# Designing a minibinder for pyridoxamine 5'-phosphate oxidase

The target is pyridoxamine 5'-phosphate oxidase from Mycobacteriaceae.

Target sequence: MTSLYPQPAVAMTTDECWARLSSMSLGRLVTVAGGEPEIVPVNFAVQRRTVIIRTGPGTKLRDVQTNPRVLFEVDDHTFETGWSVVVRGEASVLTDADEIAGAERAQVLPWIASPKDTFIRIDPTAIHGRVFSFLSQQNISYESR

Starting binder: NRKLTDEELEEIAKEIIEAHKEGEFQEIMNFLKNVEQQEEPEKNYEKVFKLLEELGAEESLIEALKAVAEEFLRRKRRRQ

In silico complex, binder last:
Amino acid sequence: MTSLYPQPAVAMTTDECWARLSSMSLGRLVTVAGGEPEIVPVNFAVQRRTVIIRTGPGTKLRDVQTNPRVLFEVDDHTFETGWSVVVRGEASVLTDADEIAGAERAQVLPWIASPKDTFIRIDPTAIHGRVFSFLSQQNISYESR
Amino acid sequence: NRKLTDEELEEIAKEIIEAHKEGEFQEIMNFLKNVEQQEEPEKNYEKVFKLLEELGAEESLIEALKAVAEEFLRRKRRRQ
């Protein structure tokens, strides 16, 4: 059925969520340690139906080890539309040599790679995404400016 | 940058179906990027999506891949 008005939000299928994530390389990791949320940008790759993050030592790694329950989010937009995918999951540090070798092969955009780097894998418990329309905001923006 | 053959497009469609069965969406994205990087990407995407339909891929997968392909094409036009 064709709507008379632009749809402001449409739920993504699981396939679209994974496809959209896999088309991107930068996301946002949300951790909660000691009741304090933190949000940081991370480079990532999708491996099967998990999210792989390469990281050096620091607060991000420590927070995940303290509380493995995390959120991960990716979004993009044009002036007309946008989308967002949120992954809820359990984060773990990869220690198995075969898993590390697989993660090395999956890395698409290495920051400065270092032998000290570790990999965090997010095993999802839920994945949700939405597509948004900005048609009315786009019209207002052009006319107001 | 070269012209992809019909046989190569058929192989790409079959590989996408296999990758989807294994949950390997990064491989699927790599195939879509390869199509985007060659000659006539819009026409080749259309062929791939029709082949996916003929091979019995789920409609939800095909629609998801069309959305991503449109985004890859949009990004390519901006790089001109």

All structures and effects described here come from a prediction model, not from measurement, and real binding may differ.

## 1. What do E8→D, F25→L and Q26→D do to the binder?

Together they are predicted to weaken binding sharply. In the starting design, F25 on helix 2 rests against the target's D15, W18 and A19. The variant docks differently: L25 lies against target R54 and T55, while D26, replacing a glutamine that only grazed the target, meets V40 and K60 and hydrogen-bonds to T55. Position 8 makes no lasting contact either way. Losing the aromatic ring may unseat the binder, but the starting design remains the current lead.

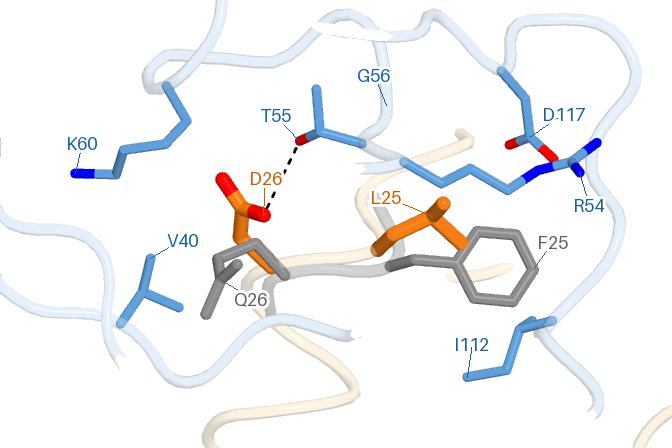
F25→L and Q26→D near target V40, R54, T55 and K60, with the old binder overlaid on the new pose; old side chains are gray, new ones orange and target residues blue. The close-ups each come from a single predicted structure, whose polar contacts are dashed; the text counts only contacts that most of the models share.

## 2. How does the binder respond to H20→Y and V68→S?

The variant comes out far behind in the prediction, with no dependable placement on the target. In the current lead, H20 on helix 1 hydrogen-bonds to target D15, and V68 on helix 4 covers target A19. Tyrosine would put its hydrogen-bonding group farther out, and serine offers less nonpolar surface, so either could be responsible.

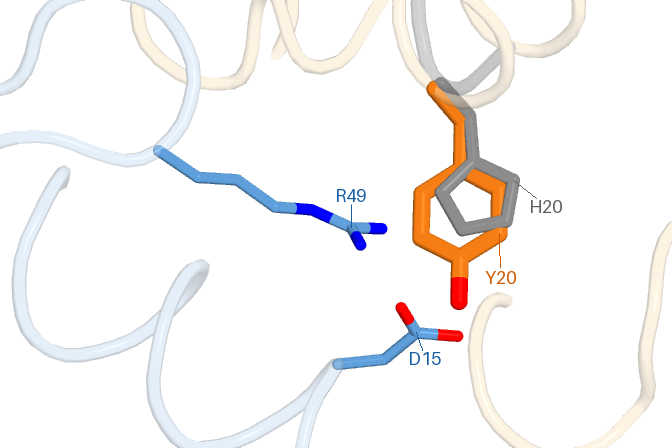
H20→Y beside target D15 and R49, overlaid on the earlier pose.

## 3. What happens with S60→A and R74→Q?

A much weaker binder is expected, and the model cannot settle on a pose. Both positions are on helix 4. Alanine lacks the hydroxyl through which S60 hydrogen-bonds to target D15, while glutamine shortens and neutralizes the side chain that lay against target T78.

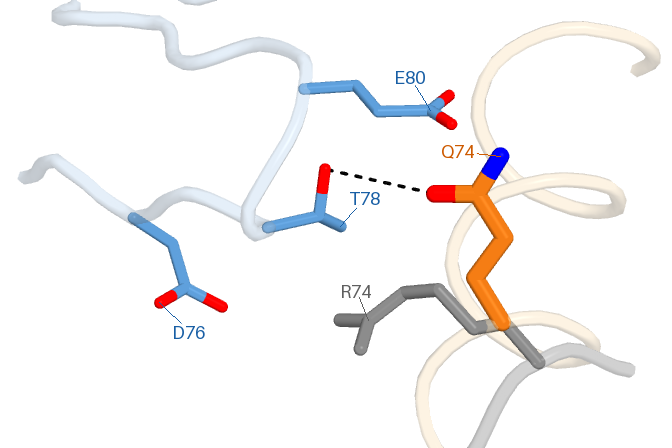
R74→Q near target D76, T78 and E80.

## 4. What is the effect of E24→D and E71→D?

This pair is predicted to weaken binding. The binder's loop residue 24 keeps its salt bridge to target R48. On helix 4, E71 sat near the like-charged target D76, whereas D71 just brushes target R20. These contacts do not explain the decline, though aspartate's poorer fit in helices might contribute.

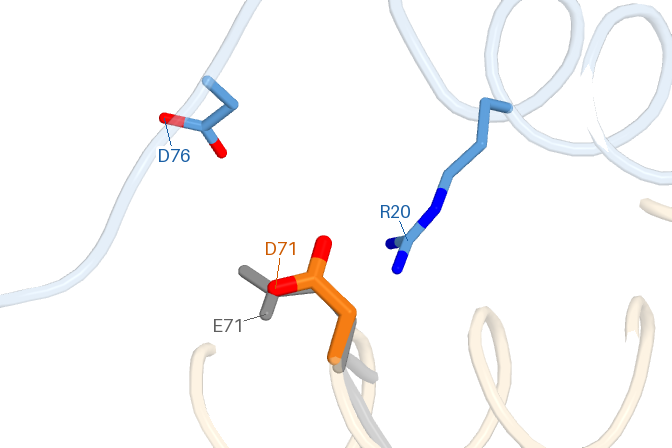
E71→D with target R20 and D76.

## 5. Where do F25→W, E58→L and A64→N take the design?

It falls far behind in the prediction and has no reliable pose. Tryptophan keeps an aromatic ring at position 25, and leucine removes a negative loop charge near target D15. Asparagine adds polar bulk on helix 4, where the small A64 fits against target D15 and E16. The three effects cannot be separated here.

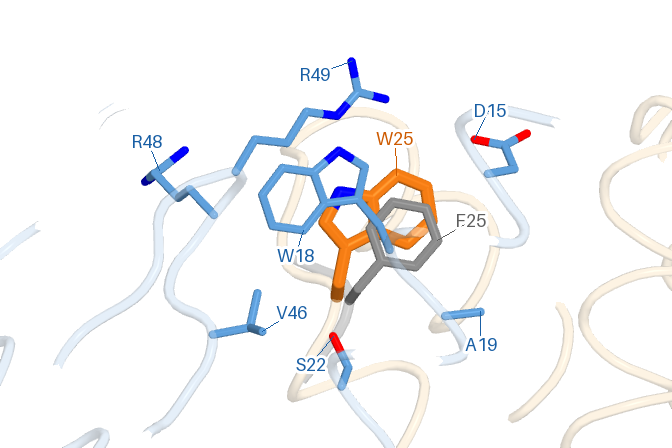
F25→W near target D15, W18 and A19, overlaid on the earlier pose.

## 6. What comes of G23→R and S60→R?

Predicted binding drops steeply, and the binder's position becomes uncertain. The loop residue G23 skims the target's R48 and R49, so an arginine there would bring positive charges together. Arginine 60 could in principle pair with target D15, but it may be too long for the spot where serine makes its hydrogen bond.

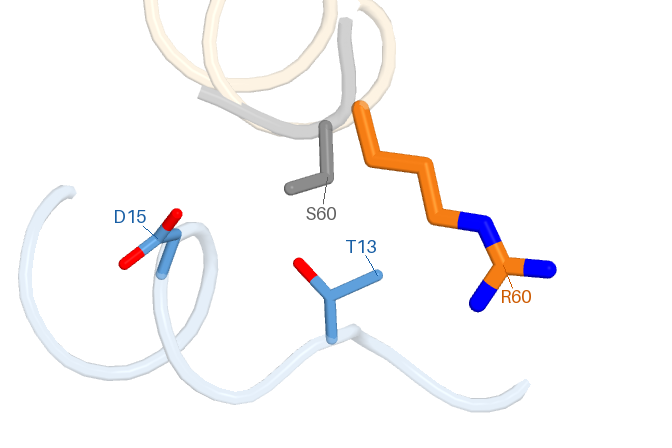
S60→R near target T13 and D15, overlaid on the earlier pose.

## 7. How do H20→A, E24→Y and M29→T play out?

The result is expected to be a far weaker binder. A20 loses histidine's hold on target D15, and Y24 trades the salt bridge with target R48 for a hydrogen bond and side-chain contact. On helix 2, M29 spanned target A19, S22 and S23, but the shorter threonine reaches only S22, hydrogen-bonding to its backbone. Binder R74 also leaves target T78. The new hydrogen bonds apparently cannot repay these losses.

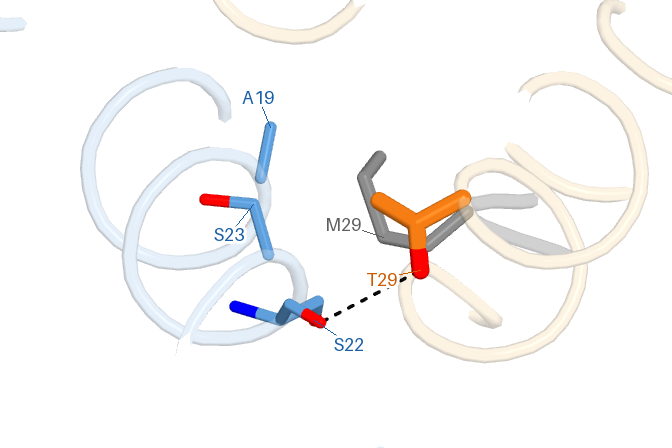
M29→T beside target A19, S22 and S23.

## 8. What does L65→A do by itself?

It is predicted to weaken binding greatly, leaving no trustworthy pose. L65 on helix 4 makes only glancing contact with target A19, too little to explain the result. The leucine may instead support the binder's own helix packing, holding the binding surface in shape.

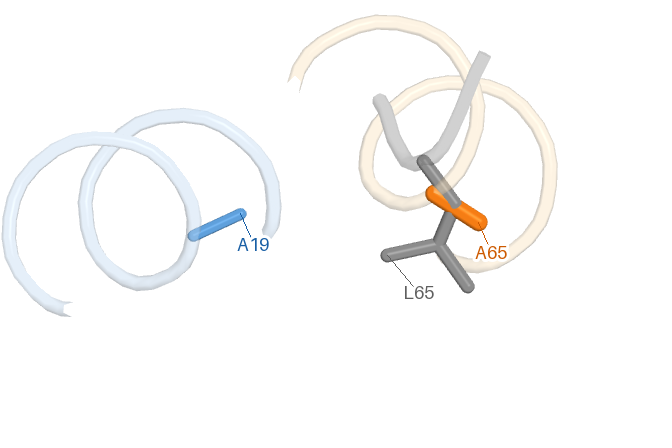
L65→A near target A19.

## 9. How does the design fare with M29→L, L61→Y and A67→D?

It comes out well behind in the prediction, without a clear docking position. Branched leucine replaces the flexible methionine lying across target A19, S22 and S23. On helix 4, tyrosine adds bulk where L61 grazes target D15, and aspartate puts a negative charge near target E16 and R20. Any of these could disturb the fit.

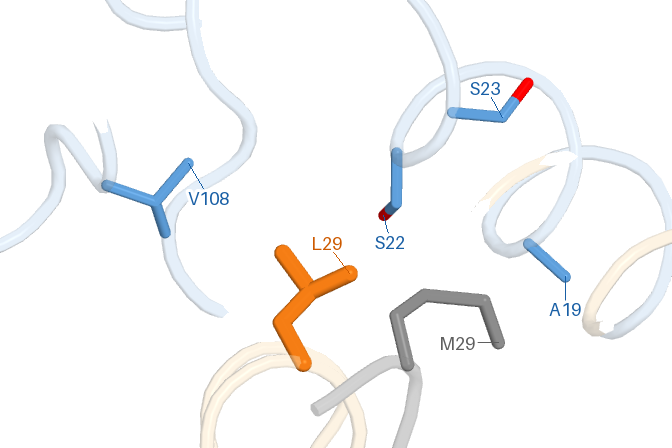
M29→L near target A19, S22 and S23.

## 10. What follows from F25→K alone?

The variant is expected to bind far more weakly, and its pose is unresolved. Lysine might seem a match for the acidic target D15, but F25 also covers target W18 and A19. This single substitution suggests that the patch needs a broad nonpolar face more than a complementary charge.

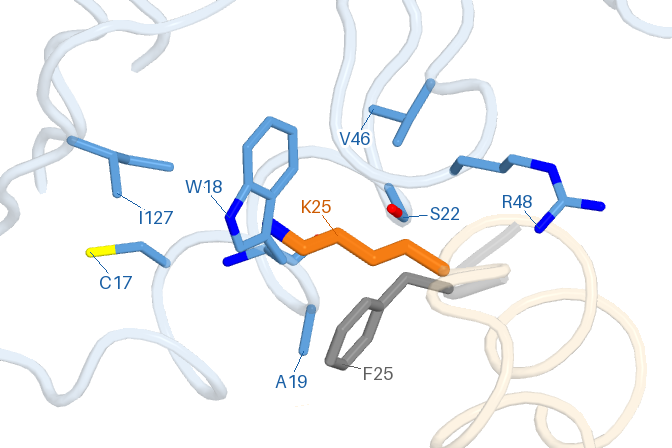
F25→K near target W18, A19 and S22, overlaid on the earlier pose.

## 11. What changes with E58→W and A64→L?

Binding is predicted to be much weaker, with no convincing pose. Tryptophan removes the like charge near target D15 but adds a large ring to the binder's loop. Leucine, like asparagine earlier, needs more room than A64 against target D15 and E16. Crowding is plausible, though both variants also altered E58.

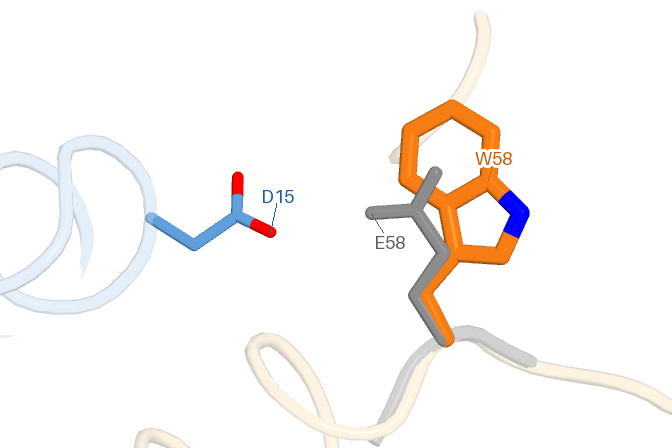
E58→W near target D15, overlaid on the earlier pose.

## 12. What about E58→Y with L61→V?

This variant lands far behind in the prediction and cannot be placed with confidence. Valine shortens a side chain that hardly reaches target D15, and tyrosine removes the negative charge nearby. Every replacement of E58 so far has accompanied a large decline, so it may have a role that outweighs the apparent repulsion.

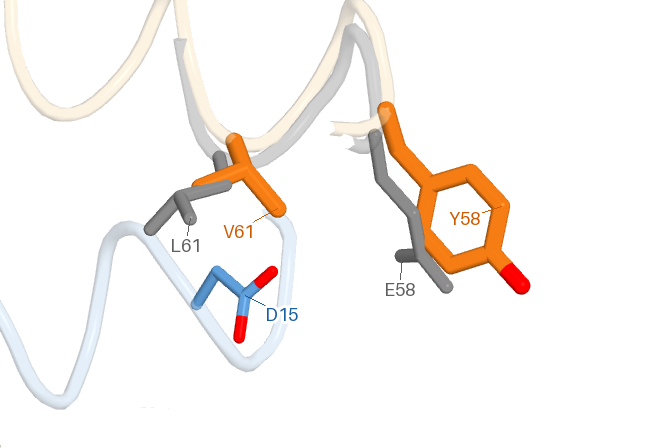
L61→V and E58→Y near target D15, overlaid on the earlier pose.

## 13. What do G23→D, E63→K and E71→A add up to?

They are predicted to strengthen binding. Where glycine only skimmed the target's R48 and R49, D23 lies against both and forms a salt bridge with R49. A71 removes the negative charge near target D76, and binder V68 gains contact with target S23. Position 63 on helix 4 has no persistent contact before or after. Better charge matching is a likely reason, though no single substitution can claim the gain. All three carry forward in the current lead.

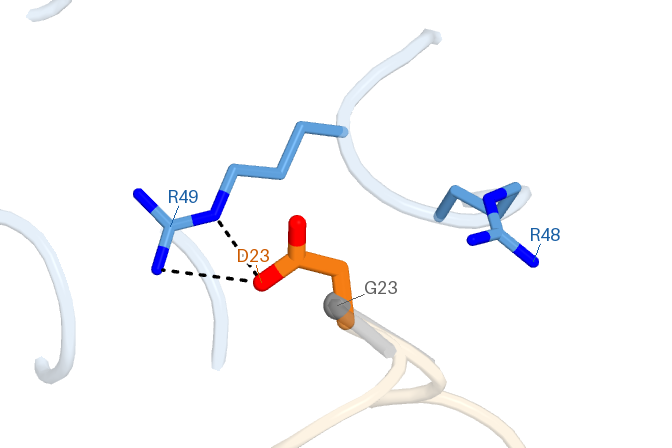
G23→D beside target R48 and R49.

## 14. How does L61→D affect the current lead?

It is predicted to weaken binding severely, and no pose stands out. L61 sits at the edge of target D15, so aspartate would put acid beside acid, close to the binder's own E58. Losing leucine's nonpolar packing within the binder may also matter.

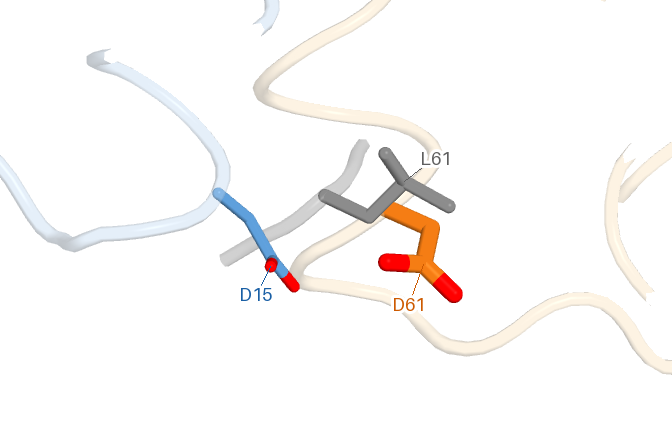
L61→D near target D15.

## 15. What happens when F25→W is paired with L61→V?

The pair comes out ahead in the prediction and joins the current lead. W25 covers the same target D15, W18 and A19 as phenylalanine, with a larger ring, while V61 makes fuller contact with D15 than leucine did. Both substitutions appeared earlier in variants that fell far behind. Their partners there, or the absence of the substitutions from variant 13, may account for the difference.

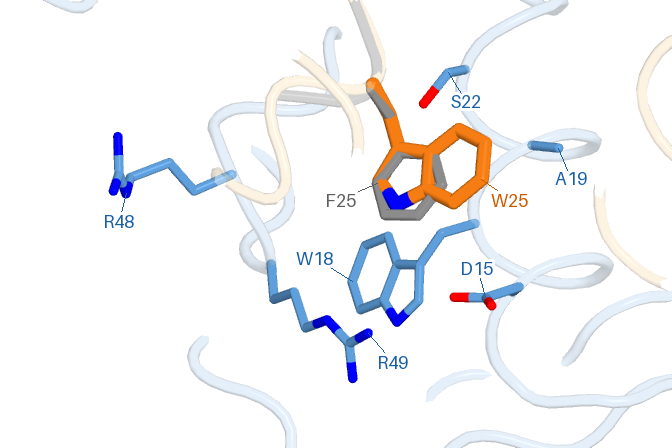
F25→W with target D15, W18 and A19.

## 16. What does A67→P do in helix 4?

The variant is expected to be a stronger binder, and it becomes the current lead. Proline only brushes target R20, as alanine did, but its neighbors shift. Binder S60 now rests against target D15 and hydrogen-bonds to it, and K63 reaches target E16, while V61 loses its contact with D15. Proline usually disrupts helices, and here a small distortion may seat this stretch better.

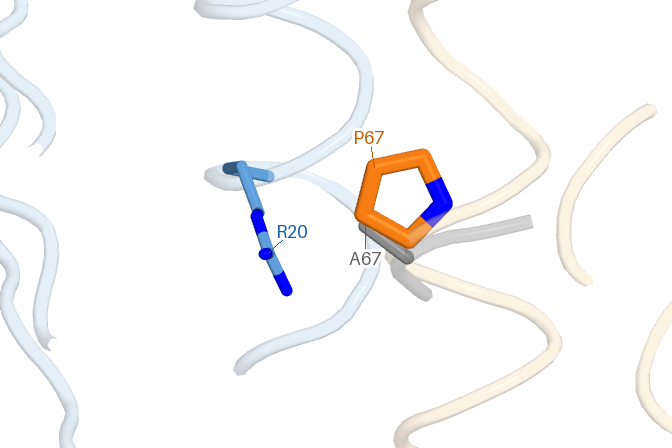
A67→P near target R20.

## 17. What if A64→P is combined with P67→A?

Moving the proline this way puts the variant far behind in the prediction. A64 touched both target D15 and E16, but P64 keeps only E16. Binder S60 loses its hydrogen bond and contact with D15, and E58 moves away too, while position 67 still just grazes target R20. Undoing the helpful proline probably costs something, and the new one may pull helix 4 off D15.

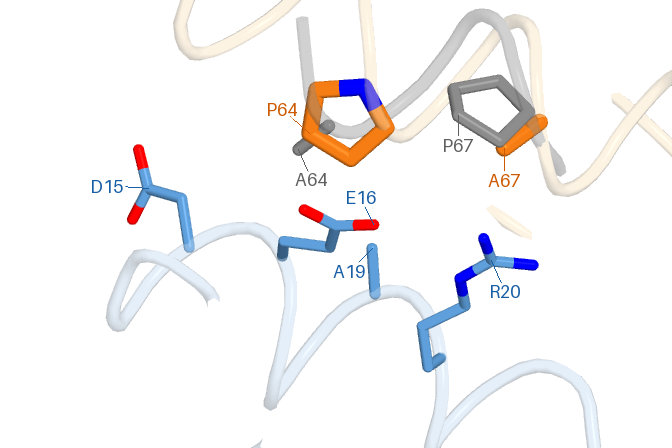
A64→P and P67→A near target D15, E16, A19 and R20.

## 18. What is the result of E24→I and M29→L?

A much weaker binder is predicted. I24 still touches target R48 but cannot form a salt bridge, and L29 keeps target S22 and S23 while losing A19. Binder H20 also loses its close packing with target D15, and E58 moves away from that residue. Both the loop's charge and methionine's reach may matter, though this pair cannot separate them.

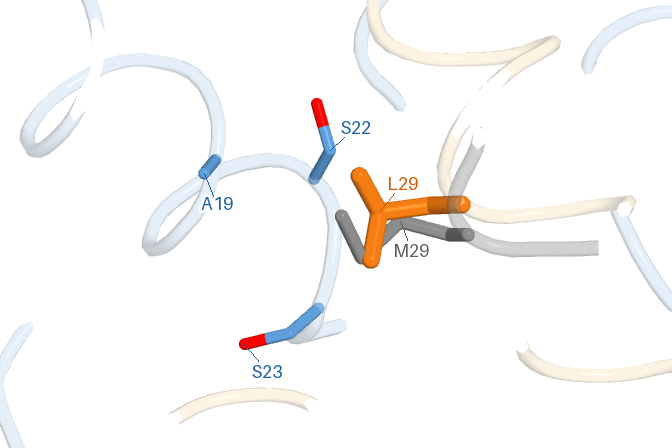
M29→L beside target A19, S22 and S23.

## What the predictions favor

The best design is variant 16, which carries G23→D, F25→W, L61→V, E63→K, A67→P and E71→A. It is predicted to bind far better than the starting design, with a confidently modelled interface.

Final binder: NRKLTDEELEEIAKEIIEAHKEDEWQEIMNFLKNVEQQEEPEKNYEKVFKLLEELGAEESVIKALKPVAEAFLRRKRRRQ

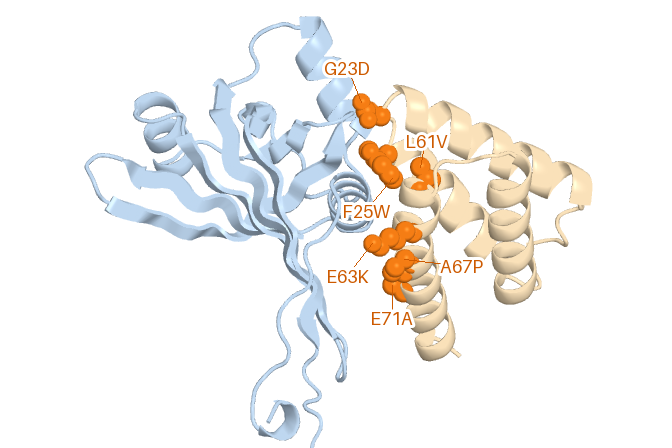
The final complex, with the target pale blue, the binder pale orange and side chains that differ from the start as orange spheres.

The predictions favor a nonpolar surface over the target helix running from D15 to S23. The binder supplies an aromatic ring at 25 against D15, W18 and A19, methionine at 29 across A19, S22 and S23, and V68 and F72 alongside. H20 and S60 hydrogen-bond to target D15, with a small alanine at 64 close by. Proline at 67 appears to help seat this region, and leucine at 65 seems to support it.

Around that center, the favored design matches charges. Binder D23 and E24 pair with target R49 and R48, K63 meets target E16, and R75 pairs with target D76 while R74 rests on T78. Position 71, formerly acidic near D76, is neutral.

The clearest things to avoid are lysine at 25, aspartate at 61 and alanine at 65, each strongly disfavored alone. Larger residues at 64, arginine at 23 and replacements of H20, E24, M29, E58 or S60 also fared poorly in the predictions, but always alongside other substitutions, so those warnings are less certain.